The target was an HTH arsR-type domain-containing protein from an unclassified Sphingomonas, possibly represented here by a single domain.

Target sequence: MNSERIPTILAAAGHPTRFEVLRLLSGEKDGLAAGEIGRRLEVGQSTLSSHLKKLADADLVSTTRSGTTISYRLNRSTAEAVGKAMTEL

The binder was a nanobody, numbered sequentially along its chain.

Starting design: QVQLVESGGGLVQAGDSLRLACAASGITGGISSMGWFRQAPGKEREYIARIIWSVDFTYYADSVKGRYTISRDNAKNTAYLQMNSLKPEDTANYYCAARGISTDDYGVGVTEYWGQGTQVTVSS

The site spanned several target helices, neighbouring strands and the loop residue Asp59. The binder's CDR1 met target Ala56 and Asp59, CDR2 covered a hydrophobic patch including target Ile9, Ala81 and Val82, and CDR3 reached from target Lys53 to the strands. All structures and outcomes were computed, with effects judged by comparing predicted interfaces, and none was measured.

Ser33 to Met with Tyr106 to Leu ranked far lower than the starting design. Ser33 had hydrogen-bonded to target Asp59, and Tyr106 had packed against target Thr68. Methionine lacks a hydroxyl and leucine a flat ring, but the variant had no reliable pose to show which loss mattered.

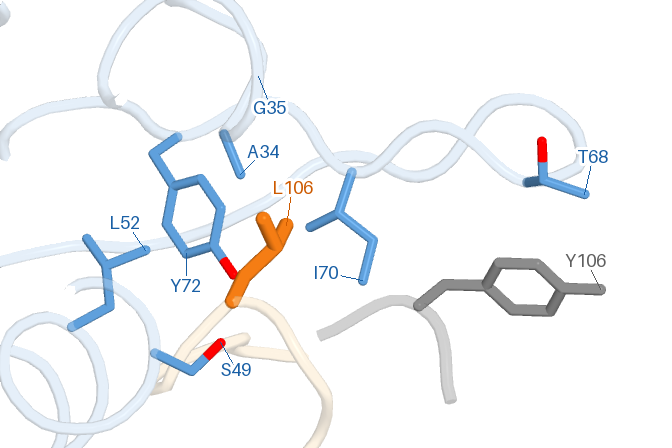
Tyr106 to Leu near target Thr68 and Ile70, laid onto the earlier pose, with the old side chain gray, the new one orange and target residues blue. In every panel, a dashed line is a polar contact in that particular model; the description keeps to bonds found in a majority of the models.

Ser32 to Thr with Ser54 to Asp also ranked far lower. Ser32 had hydrogen-bonded to target Asp59 and the Ala56 backbone, and Ser54 to the target Asp57 backbone. No dependable pose emerged, though an aspartate beside target Asp57 could bring repulsion, and threonine's extra methyl could crowd position 32.

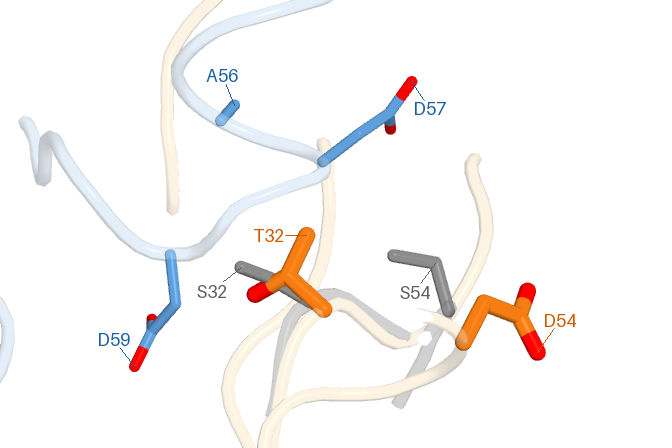
Ser32 to Thr and Ser54 to Asp, laid onto the earlier pose, with target Ala56, Asp57 and Asp59.

Gly109 to Leu was expected to help, and became the running best. Glycine had only grazed target Thr63, whereas leucine packed against target Ile70, probably burying exposed hydrophobic surface. Binder Val110 lost its packing on target Ala56, but CDR2 gained hydrogen bonds from Asp56, Thr58 and Tyr59 to target Arg5, Asn2 and Ser77, respectively.

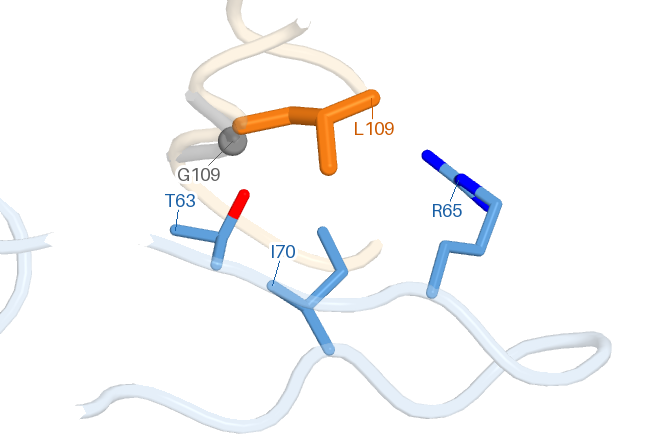
Gly109 to Leu with target Thr63, Arg65 and Ile70.

Asp56 to Phe greatly underperformed the running best in silico. The aspartate had held target Arg5 through packing, a backbone hydrogen bond and a salt bridge. The variant's placement was uncertain, but exchanging the arginine's charge partner for a bulky neutral ring was a plausible cause.

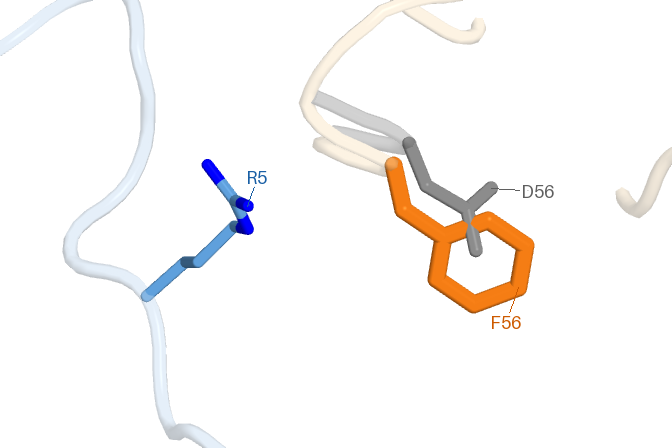
Asp56 to Phe with target Arg5.

For Leu109 to Ile, the predicted effect was strongly negative. Leucine's packing against target Ile70 gave way to a complex that could not be modelled with confidence. Isoleucine is equally large and hydrophobic but branches nearer the backbone, so shape probably mattered here.

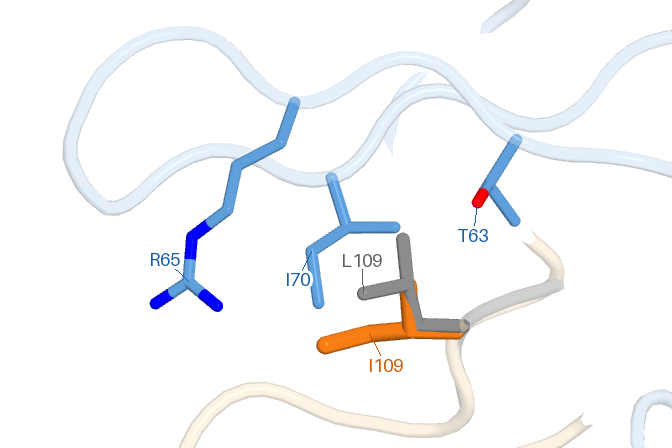
Leu109 to Ile with target Thr63, Arg65 and Ile70.

Asp104 to Thr with Tyr106 to Leu was expected to hurt greatly. Threonine could not replace Asp104's salt bridge to target Arg65, and leucine again removed the ring that had rested on target Thr68. With no trustworthy pose, either substitution could have been responsible.

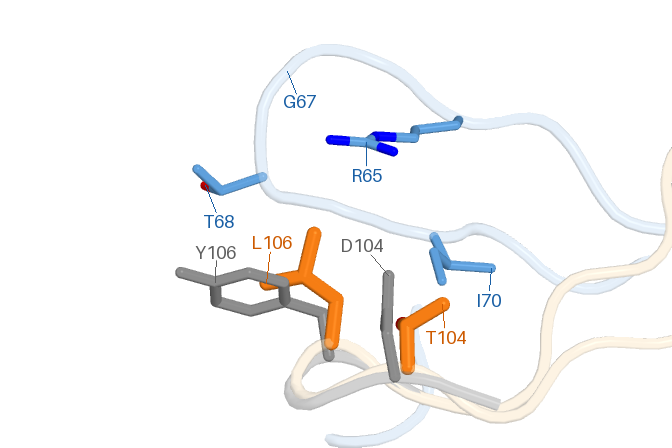
Asp104 to Thr and Tyr106 to Leu with target Arg65, Thr68 and Ile70.

Phe57 to Leu was expected to give a much weaker binder. The ring had lain among target Asn2, Arg5, Ile9, Ala81, Val82 and Ala85. Leucine's contacts could not be established, but the smaller side chain probably could not cover this broad, mostly nonpolar patch.

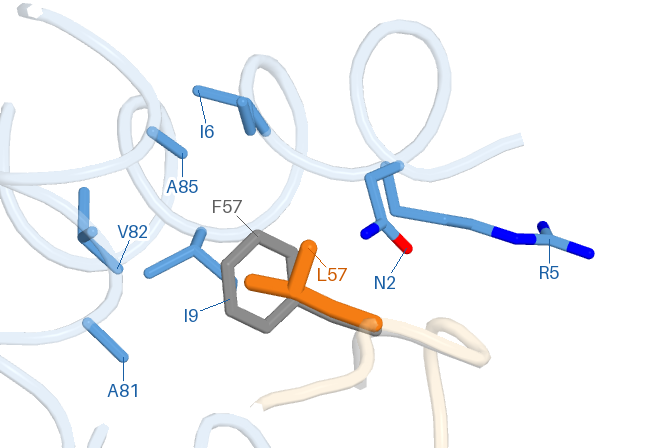
Phe57 to Leu with target Arg5, Ile9, Ala81, Val82 and Ala85.

Tyr59 to Arg ranked far lower than the running best. Tyrosine had combined a hydrogen bond to target Ser77 with packing on target Ala81. The variant had no settled pose, and a flexible, charged side chain may have been a poor replacement for a rigid ring with a polar tip.

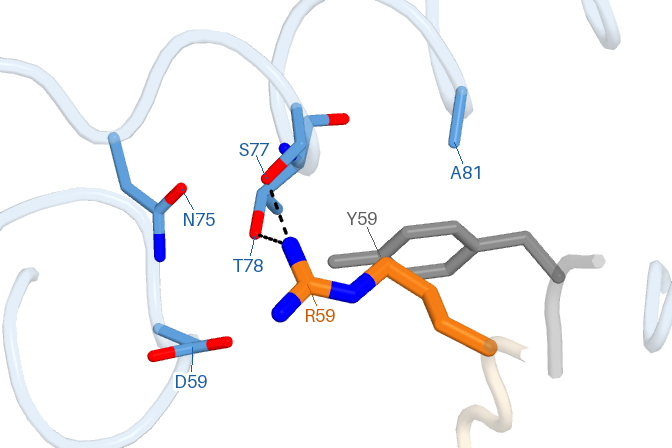
Tyr59 to Arg with target Ser77, Thr78 and Ala81.

Gly29 to Ile with Asp56 to Ser underperformed in silico. Position 29 only brushed target Lys53, before and after. Ser56 gave up the salt bridge, backbone hydrogen bond and packing with target Arg5, keeping just a faint touch with it and target Asn2. That loss was the likelier cause, although the substitutions were not tested separately.

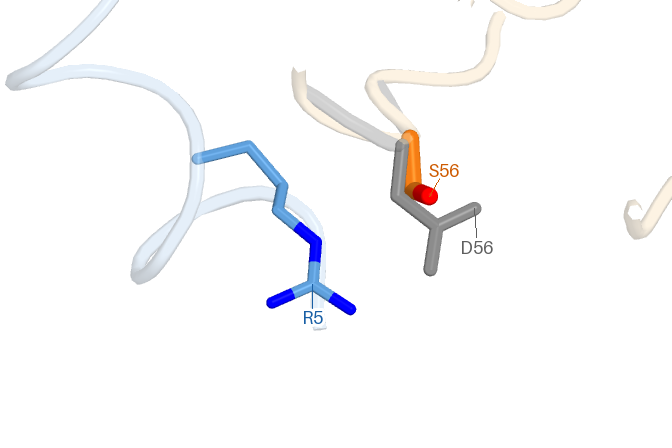
Asp56 to Ser with target Arg5.

Arg99 to Lys with Val110 to Asn had a large negative predicted effect, and no credible pose. Arg99 had formed a salt bridge with target Asp59, while Val110 had packed on target Thr63 and hydrogen-bonded to it through the backbone. Lysine keeps the charge but not arginine's broad hydrogen-bonding head, and asparagine makes a nonpolar contact polar, so either might have contributed.

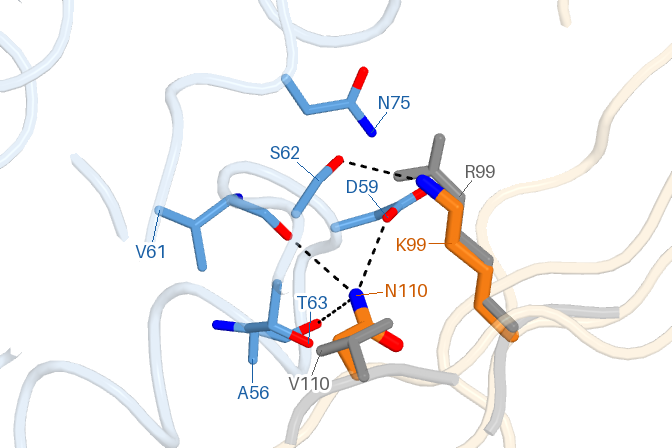
Arg99 to Lys and Val110 to Asn with target Asp59, Ser62 and Thr63.

Tyr59 to Gln was expected to give a weaker binder. Glutamine still packed on target Ala81 but lost the hydrogen bond to target Ser77. Binder Arg50 gained a salt bridge to target Asp59 and hydrogen bonds to target Ser77 and Thr78. However, Phe57 lost contact with target Asn2 and Val82, and Thr58 lost its backbone hydrogen bond to that asparagine, suggesting that tyrosine helped seat the surrounding CDR2 residues.

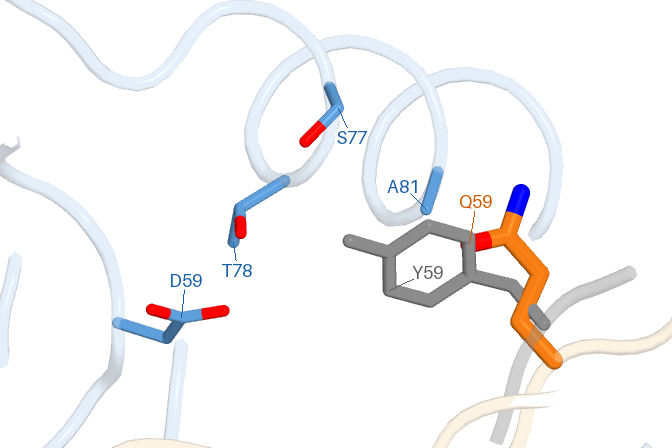
Tyr59 to Gln with target Asp59, Ser77, Thr78 and Ala81.

Tyr59 to Gly with Asp104 to Tyr ranked far lower. Glycine removed the side chain that had met target Ser77 and Ala81, and tyrosine removed the charge paired with target Arg65. The complex was too uncertain to apportion the loss.

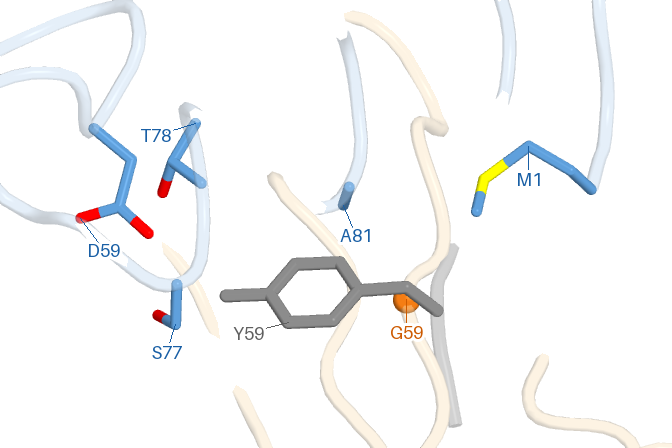
Tyr59 to Gly with target Ser77, Thr78 and Ala81.

Ser32 to Asn with Asp56 to Ser was expected to hurt severely. The original residues had bonded to target Ala56 and Asp59, and to target Arg5, respectively. The earlier Ser56 variant had retained a pose and this one did not, hinting that the larger Asn32 added a problem of its own.

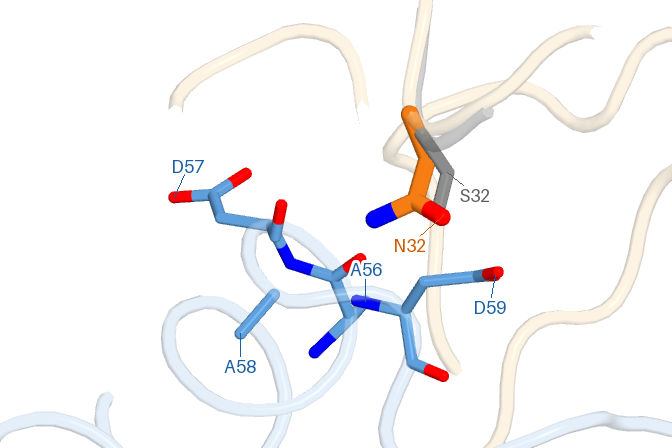
Ser32 to Asn, laid onto the earlier pose, with target Ala56, Asp57 and Asp59.

Ser33 to Tyr with Thr58 to Ser underperformed by a wide margin in silico. Ser33 had sat against target Asp59, and Thr58 had hydrogen-bonded to target Asn2. Both replacements keep a hydroxyl, but tyrosine carries it much farther out. Crowding at position 33 was possible, though no reliable structure confirmed it.

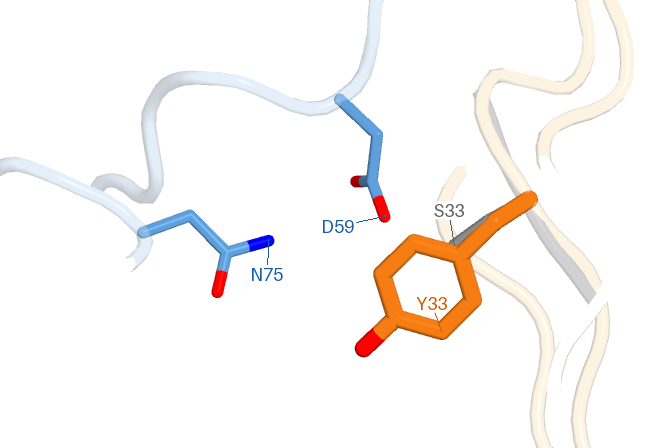
Ser33 to Tyr, laid onto the earlier pose, with target Asp59 and Asn75.

For Ser33 to Tyr with Tyr59 to Arg, the predicted effect was strongly negative, and the binder could not be placed reliably. The substitutions replaced the partners of target Asp59 and of target Ser77 and Ala81. Arg59 alone had already ranked far lower, so this revealed little about Tyr33.

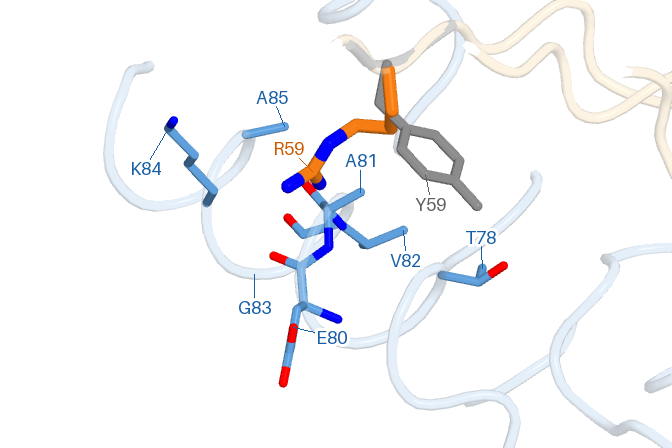
Tyr59 to Arg, laid onto the earlier pose, with target Thr78, Ala81 and Lys84.

Asp56 to Thr with Leu109 to Phe was expected to be a much weaker binder. Threonine could not form the salt bridge to target Arg5, and phenylalanine changed the shape that had fitted target Ile70. The pose was unresolved, leaving both explanations open.

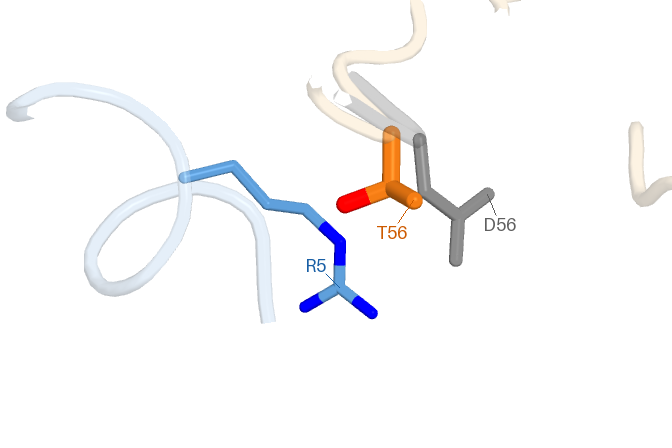
Asp56 to Thr, laid onto the earlier pose, with target Arg5.

Ser32 to Ala with Thr103 to Val outperformed the running best in silico and replaced it. Ala32 surrendered the hydrogen bonds to target Ala56 and Asp59 but packed on the latter. Thr103 had made no consistent contact, whereas valine packed against target Lys53, whose long stem can suit a nonpolar partner. Neither substitution could be credited alone, but Ser32's hydrogen bonds appeared dispensable in this pairing.

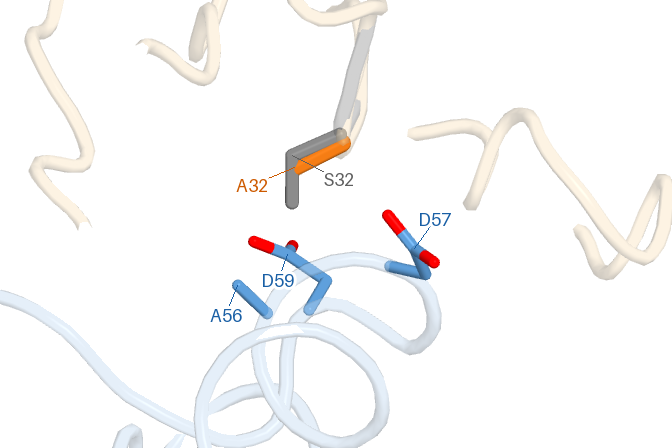
Ser32 to Ala with target Ala56, Asp57 and Asp59.

Arg99 to His with Val108 to Tyr ranked far lower than the running best. His99 hydrogen-bonded to and packed on target Asp59, but lost arginine's salt bridge and its contacts with target Val61 and Ser62. Tyr108 kept valine's packing on target Lys53 and backbone hydrogen bond to target Tyr72, yet Ile101 and Val103 both lost contact with that lysine. Binder Arg50 again picked up target Asp59, Ser77 and Thr78, apparently without compensating. The shorter histidine, the bulkier tyrosine or both may have unsettled CDR3.

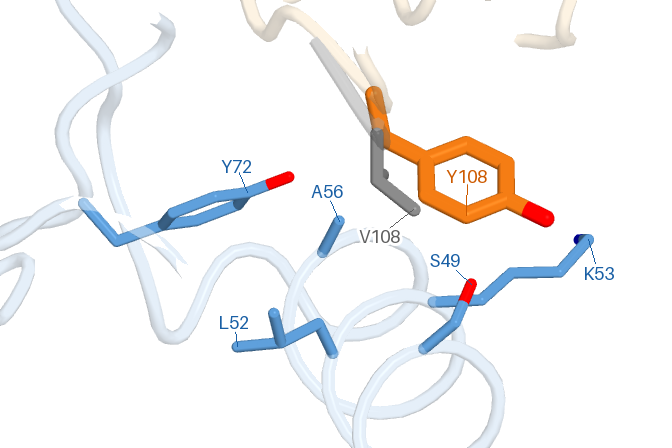
Val108 to Tyr with target Leu52, Lys53, Ala56 and Tyr72.

Ser54 to Lys with Tyr106 to Phe was expected to help, and became the running best. Lys54 exchanged a hydrogen bond to the target Asp57 backbone for packing and a salt bridge with that residue, despite lying near the like-charged target Lys53. Phe106 still packed on target Thr68 without the hydroxyl. Arg99 gained a hydrogen bond to target Ser62, and Val110 regained target Ala56. The new charge pair was a plausible source of the gain, though it was not isolated.

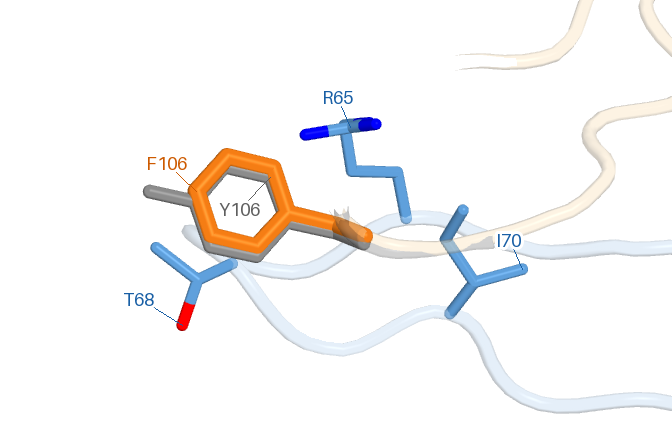
Tyr106 to Phe with target Arg65, Thr68 and Ile70.

The overall best design carried Ser32 to Ala, Ser54 to Lys, Thr103 to Val, Tyr106 to Phe and Gly109 to Leu. It ranked far higher than the start, with a confidently predicted interface.

Final design: QVQLVESGGGLVQAGDSLRLACAASGITGGIASMGWFRQAPGKEREYIARIIWKVDFTYYADSVKGRYTISRDNAKNTAYLQMNSLKPEDTANYYCAARGISVDDFGVLVTEYWGQGTQVTVSS

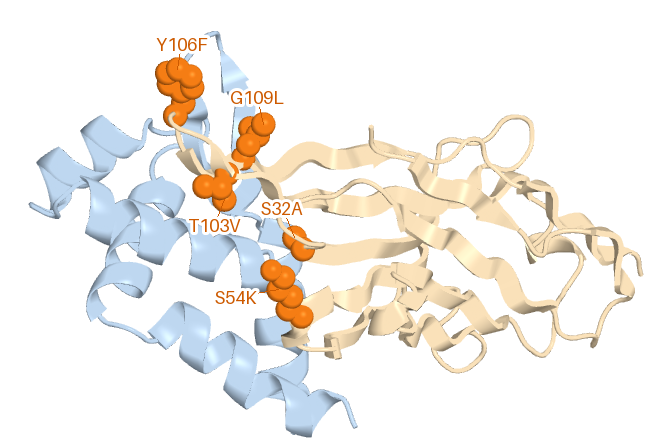
The whole final complex, with the target pale blue, the binder pale orange and side chains that differ from the start as orange spheres.

The predictions favored a CDR2 with Asp56 paired to target Arg5, Phe57 across the patch around target Ile9 and Val82, and Tyr59 against target Ser77 and Ala81. In CDR3 they favored Leu109 against target Ile70. These positions had the clearest support, because each was changed on its own.

With less certainty, the predictions favored small residues at binder positions 32 and 33 and arginine at 99, all around target Asp59. They also favored lysine at 54 facing target Asp57, aspartate at 104 facing target Arg65, an aromatic ring at 106, and valines at 103, 108 and 110. They argued against neutralizing Asp56, removing the rings at 57 or 59, or adding bulk at 32 or 33. Even mild hydrophobic swaps, such as Leu109 to Ile or Phe57 to Leu, were expected to weaken binding greatly.